# Fitting a nanobody to a mycobacterial DUF1508 protein

A lone arginine marks this site on the DUF1508 domain-containing protein from Mycobacteriaceae. It rises from a strand, with aspartates and hydrophobic side chains nearby and a helix alongside.

Target: MRLKGAKHVDYAMKCNKWYKLRPGDYTFTTWVGDDQLTYRVVRQQDGWLLSRKVAGAGLLILGAPAKTLSEAQAVAEADAEVGL

Starting nanobody: QVQLQESGGGLVAAGGSLRLSCAASGNIFIVNIMGWYRQAPGKERELVASISDYGRTNYADSVKGRFTISRDNAKNTVYLAMASLKPEDTAVYYCAAKAVVIRGGGSATAEVQSYWGQGTQVTVSS

The predicted pose of the binder on its target:
Amino acid sequence: MRLKGAKHVDYAMKCNKWYKLRPGDYTFTTWVGDDQLTYRVVRQQDGWLLSRKVAGAGLLILGAPAKTLSEAQAVAEADAEVGL
Amino acid sequence: QVQLQESGGGLVAAGGSLRLSCAASGNIFIVNIMGWYRQAPGKERELVASISDYGRTNYADSVKGRFTISRDNAKNTVYLAMASLKPEDTAVYYCAAKAVVIRGGGSATAEVQSYWGQGTQVTVSS
């Protein structure tokens, strides 16, 4: 079921919060109060595109594609932490 | 790096209404939470209301049902509609924001910062 990169590490229990769905496609889910926030970082030709989905609300693209995966992930993590 | 510009305070009779506005500008990536605090003479600053960029709100118990917070994400502007005002609502109202700010032009340097406005006086007369 899971991709090789996520097979033995639950993102909720380790320092790596991100789940690799497939090469170039990562997800991170967290909670802000009662709201479930799902972040997705997808590799595209011009960089790594970050989106956020809030359960019951629309999808938001969080800026222009980042140059690296780590940069996109850092923005998502900062966004999630502000929520509290 | 981020500036907050407040407007809309003033003097109003008890039972009246006011609408405060606050616009955020500057070098910001995302303004995640905007809100209002207030400080009456001799008291500590307290949260009145806050709203996230996706619409999650929080209100102090003392203002629930009378105050409504809203925001326009395209303008990075938050509004506080105050109705059924009481003398106890008299205070300086401060706009506040938490934002993700970029340093050095890369997302790996993203940081969360808090910002405050200069305050606007709201006075409710009996």

Every structure and outcome here comes from computational prediction, and none from an assay. Numbering is sequential along each chain rather than by an antibody scheme. Each mutant is built on the current lead and compared with it.

## 1. Alanine 108 to lysine

Ala108, in the nanobody's CDR3, rests against Glu71 of the target helix. With lysine there, the modelled interface is essentially unchanged, and the substitution is dropped. Despite the complementary charge, Lys108 finds no lasting partner.

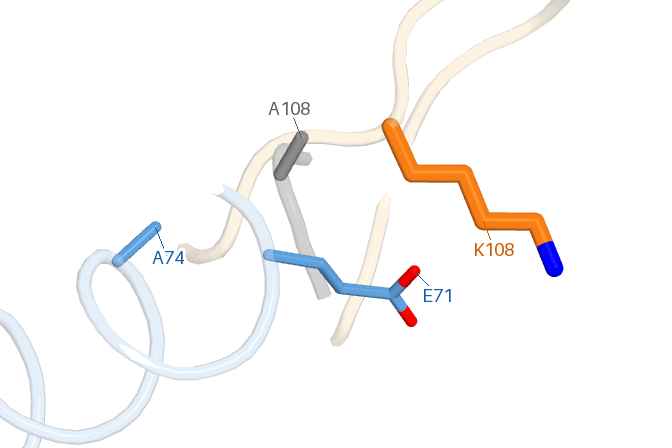
Alanine 108 to lysine near target Glu71 and Ala74, with the old side chain gray, the new one orange and target residues blue. In every panel, a dashed line is a polar contact in that particular model; the discussion ignores those that don't recur across predictions.

## 2. Isoleucine 102 to valine

Ile102 in CDR3 has no persistent contact with the target. The valine mutant runs level with the current lead in silico and is not kept. Val102 only grazes target Glu71 and Val75.

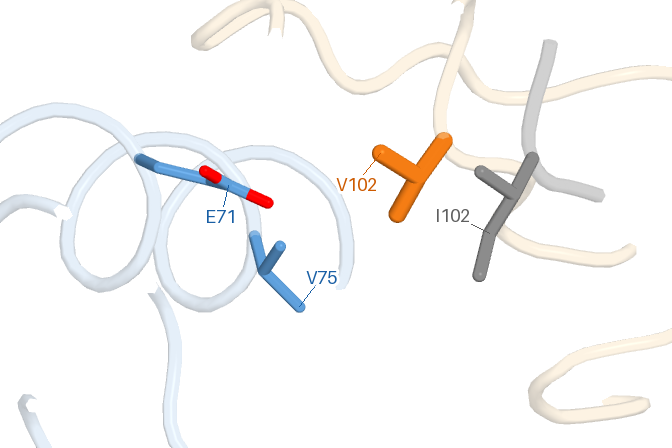
Isoleucine 102 to valine, with target Glu71 and Val75.

## 3. Arginine 56 to phenylalanine

Arg56 in CDR2 forms a salt bridge with target Asp35, lies against target Val32 and hydrogen-bonds to its backbone. The mutant underperforms in silico and cannot be docked with confidence. A phenyl ring can make neither polar interaction, which probably explains the loss.

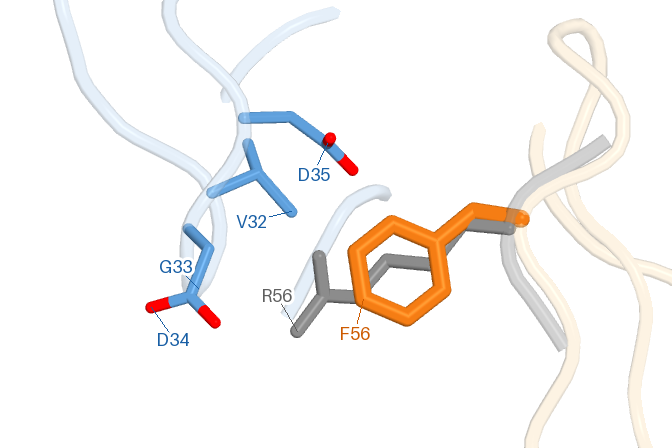
Arginine 56 to phenylalanine, laid onto the earlier pose beside target Val32 to Asp35.

## 4. Valine 100 to glutamate

Val100 in CDR3 sits on Ala78 of the target helix. The modelled interface deteriorates, leaving no reliable pose. A carboxylate is probably unwelcome on a nonpolar patch so close to target Asp79.

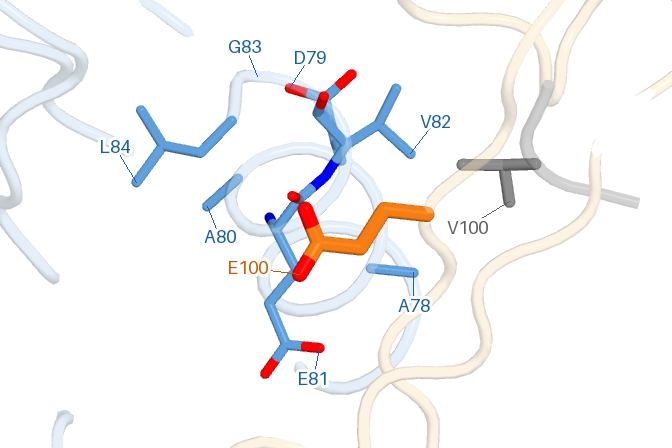
Valine 100 to glutamate, laid onto the earlier pose beside target Ala78 to Leu84.

## 5. Isoleucine 30 to valine

Ile30 in CDR1 leans on target Leu62. Valine makes no real difference in silico and is set aside. It keeps that contact, so the extra carbon seems dispensable. Elsewhere, CDR3 gains some helix packing while the nanobody's Tyr54 loses its hydrogen bond to target Asp35.

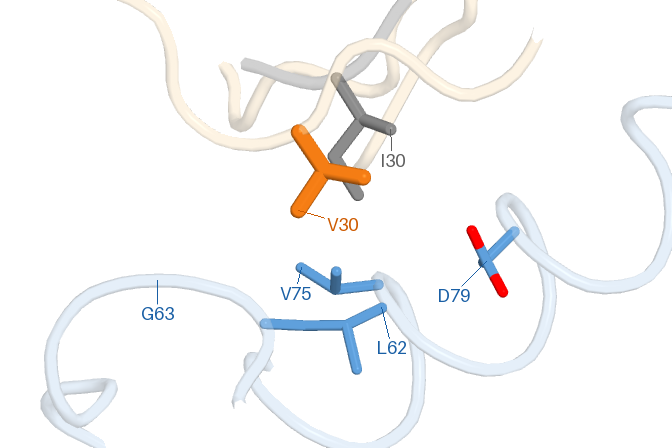
Isoleucine 30 to valine, with target Leu62, Gly63, Val75 and Asp79.

## 6. Alanine 108 to serine

Serine replaces the CDR3 alanine that touches target Glu71. The modelled interface holds steady, and the current lead stays. Ser108 makes the same contact, with some packing traded elsewhere. Having accepted both lysine and serine, this position looks undemanding.

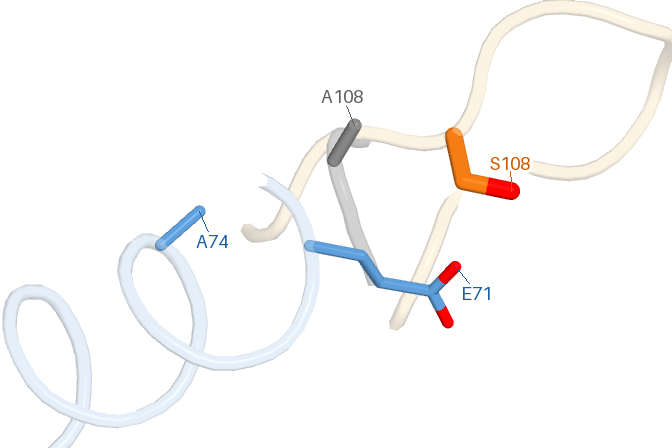
Alanine 108 to serine, with target Glu71 and Ala74.

## 7. Asparagine 32 to aspartate, arginine 56 to valine, valine 112 to isoleucine

Asn32 in CDR1 hydrogen-bonds to target Asp79 and touches Val82. Arg56 holds target Val32 and Asp35, while Val112 in CDR3 covers target Ala78 and Val82. The combination underperforms in silico and has no dependable pose. Losing the arginine could be enough, and Asp32 would also face a like charge, but the effects cannot be separated.

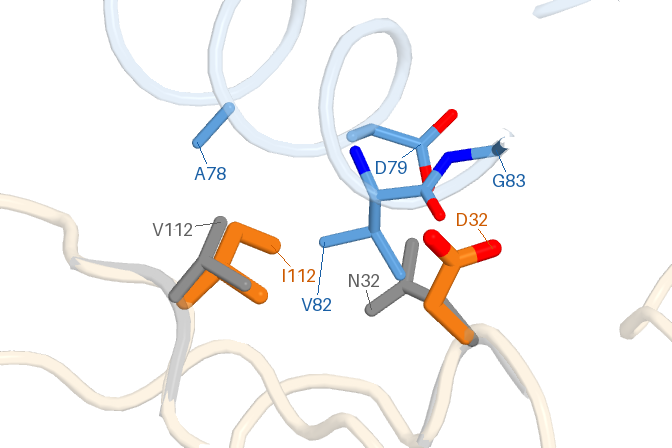
Valine 112 to isoleucine and asparagine 32 to aspartate, laid onto the earlier pose near target Ala78, Asp79 and Val82.

## 8. Isoleucine 33 to tyrosine, aspartate 53 to tyrosine, arginine 56 to serine

Ile33 in CDR1 touches target Val82. In CDR2, Asp53 pairs with the site's arginine, target Arg52, and Arg56 pairs with target Asp35. With all three replaced, the modelled interface deteriorates and the pose becomes uncertain. Removing both salt bridges is a plausible cause, though two added rings might also crowd the site.

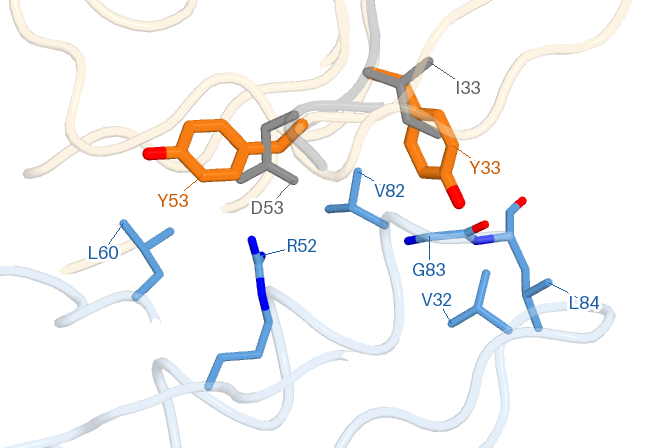
Isoleucine 33 and aspartate 53 to tyrosine, laid onto the earlier pose near target Arg52, Leu60 and Val82.

## 9. Arginine 56 to phenylalanine, serine 107 to arginine, alanine 108 to valine

Arg56 bridges to target Asp35, Ser107 in CDR3 has no regular partner, and Ala108 meets target Glu71. This mutant underperforms in silico, with no convincing placement. Phe56 alone behaves the same way, so the CDR3 substitutions evidently do not compensate for it.

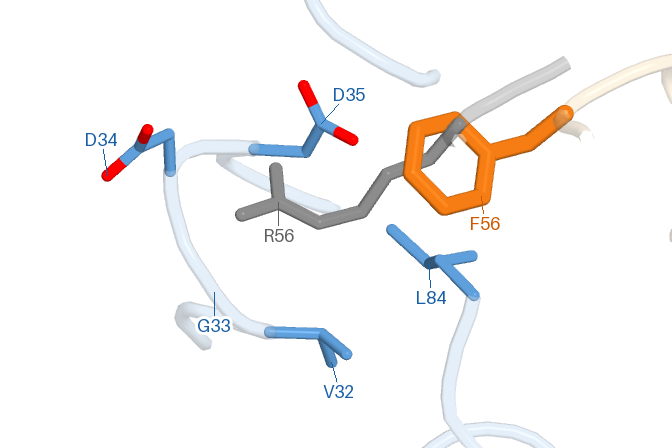
Arginine 56 to phenylalanine, with target Val32 to Asp35 and Leu84.

## 10. Aspartate 53 to alanine

Asp53 forms a salt bridge with target Arg52 but also lies near the like-charged target Asp79. On trimming it to alanine, the modelled interface deteriorates and no trustworthy pose remains. The salt bridge apparently outweighs any repulsion.

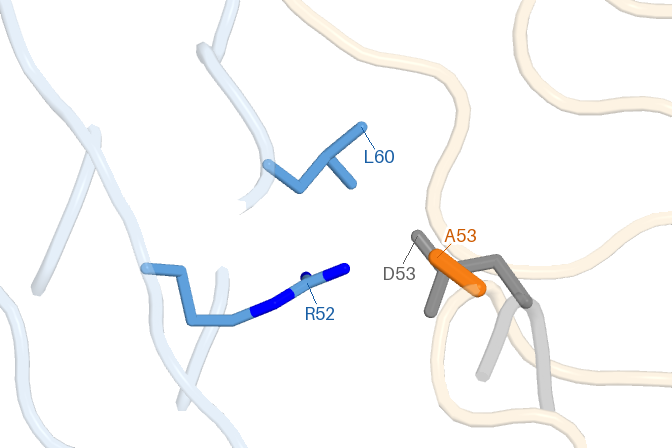
Aspartate 53 to alanine, with target Arg52 and Leu60.

## 11. Valine 100 to leucine

Leucine replaces the CDR3 valine on target Ala78. The mutant outperforms the starting design in silico and becomes the current lead. Leu100 keeps that contact and reaches target Asp79, probably covering more of the helix without adding charge. The gain comes despite losing the Tyr54 hydrogen bond and the Ala108 contact.

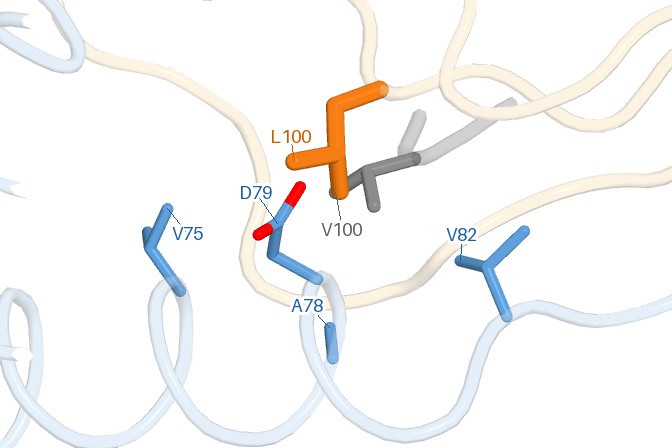
Valine 100 to leucine, with target Val75, Ala78, Asp79 and Val82.

## 12. Isoleucine 33 to alanine, glycine 105 to alanine, glutamate 111 to aspartate

Ile33 now lies along the target's tail, Val82 to Leu84, while Gly105 and Glu111 in CDR3 make no sustained contact. In silico the mutant matches the current lead and is not adopted. Ala33 merely brushes target Leu84, and the other two remain unengaged. The contacts do not explain why the lost packing costs so little.

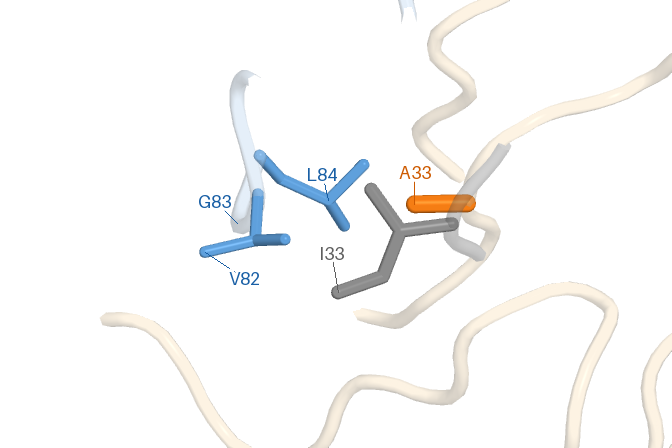
Isoleucine 33 to alanine, with target Val82, Gly83 and Leu84.

## 13. Isoleucine 30 to lysine

In the current lead, Ile30 only skims target Arg52 and Leu60. The modelled interface improves, and lysine is carried forward alongside Leu100. Lys30 forms a salt bridge with target Asp79, which likely outweighs its proximity to target Arg52. The nanobody's Tyr37, Leu47 and Ala96 also gather around target Leu84, although Asn32 and Ile33 release target Val82.

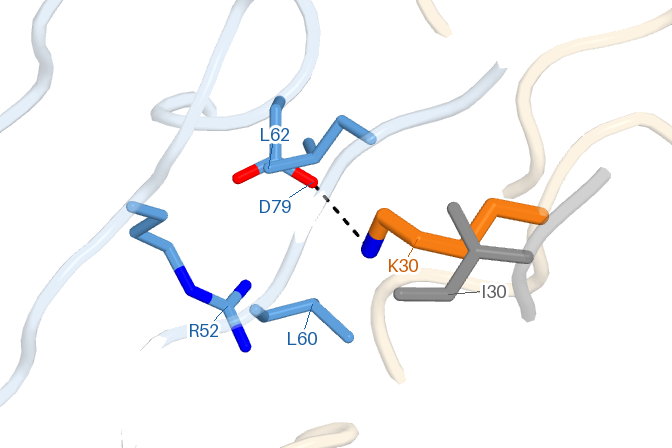
Isoleucine 30 to lysine, with target Arg52, Leu60, Leu62 and Asp79.

## 14. Serine 52 to arginine, leucine 100 to valine, isoleucine 102 to valine

Ser52 in CDR2 and Ile102 have no stable partners, and Leu100 rests on target Ala78. This mutant outperforms the current lead in silico by a wide margin, and all three substitutions are kept.

The pose shifts. The nanobody's new Arg52, though near the target's own Arg52, forms a salt bridge with target Asp79, hydrogen-bonds to its backbone and lies against Val82. Val100 now spans target Val75, Ala78 and Val82, and Val102 meets target Ala66, Glu71 and Val75. The arginine is a tempting explanation, since neither valine offered an advantage earlier, but it is never tested alone and the valines may suit the new pose.

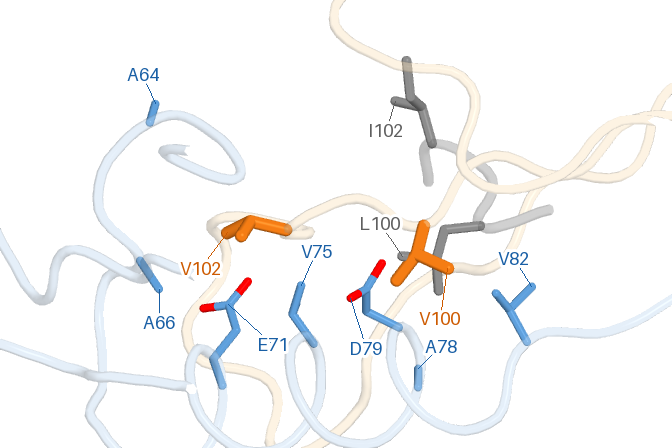
Leucine 100 and isoleucine 102 to valine, with target Ala66, Glu71, Val75, Ala78 and Val82.

## 15. Tyrosine 54 to arginine

Tyr54 in CDR2 lies across target Asp35, Leu37 and Val54. The modelled interface deteriorates sharply, and no credible pose survives. Arginine is probably a poor replacement for a ring on this largely hydrophobic patch, and it adds positive charge near target Arg52.

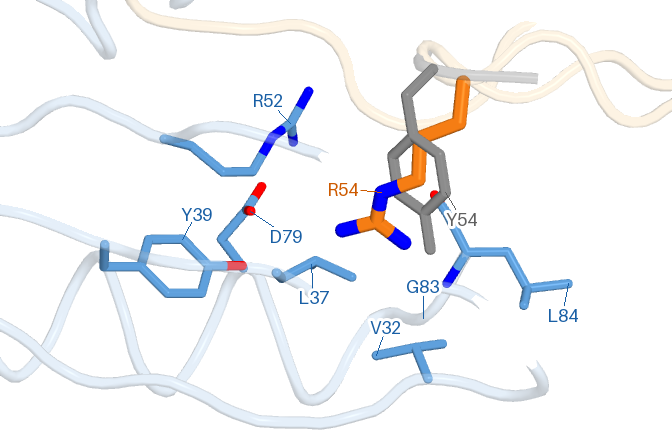
Tyrosine 54 to arginine, with target residues including Val32, Leu37, Tyr39 and Arg52.

## 16. Lysine 30 to arginine, isoleucine 33 to leucine, valine 101 to threonine

Lys30 pairs with target Asp79 and touches Leu60 and Leu62. Ile33 lines the target's tail, and Val101 in CDR3 grazes target Val75. Together the substitutions underperform in silico. Arg30 retains only the Leu60 contact, Leu33 still lines the tail, and Thr101 has no steady partner. The missing salt bridge is a likely contributor, though it is not isolated.

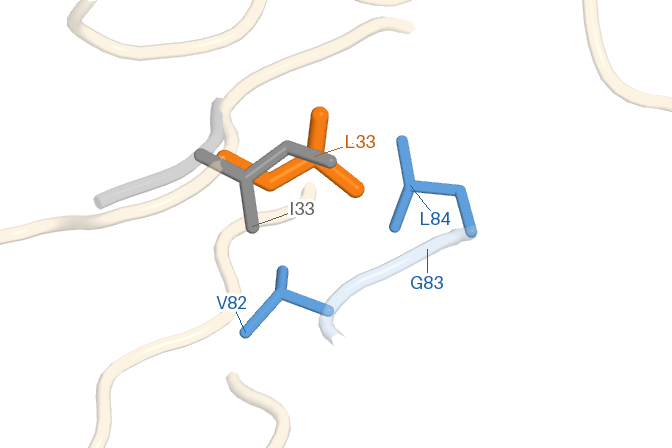
Isoleucine 33 to leucine, with target Val82, Gly83 and Leu84.

## What the target asks of a binder

The best design is mutant 14, which far outperforms the start in silico and has a confidently predicted interface. It carries Lys30, Arg52 and Val102, with position 100 back at valine.

Final nanobody: QVQLQESGGGLVAAGGSLRLSCAASGNIFKVNIMGWYRQAPGKERELVASIRDYGRTNYADSVKGRFTISRDNAKNTVYLAMASLKPEDTAVYYCAAKAVVVRGGGSATAEVQSYWGQGTQVTVSS

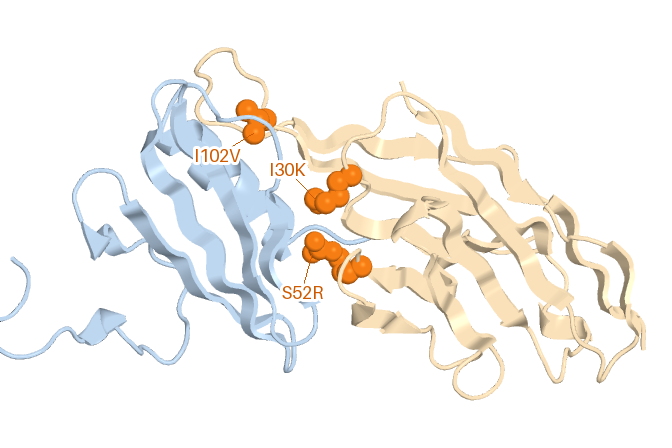
The final complex, with the target pale blue, the nanobody pale orange and side chains that differ from the start as orange spheres.

The predictions favor a CDR2 with Asp53 opposite target Arg52, Arg56 opposite target Asp35 and the Val32 backbone, and an aromatic Tyr54 over target Leu37 and Val54. They also favor donors around target Asp79, supplied by the nanobody's Lys30, Asn32 and Arg52.

Along the helix, the preferred designs place aliphatic side chains at nanobody positions 100 and 102, and the final CDR3 backbone hydrogen-bonds to target Glu71. Target Leu84 nestles against the nanobody's Tyr37, Leu47 and Ala96, while position 108 appears permissive.

The models argue against removing either original CDR2 salt bridge, placing an acid at position 100 or exchanging Tyr54 for arginine. More tentatively, they favor lysine over arginine at position 30.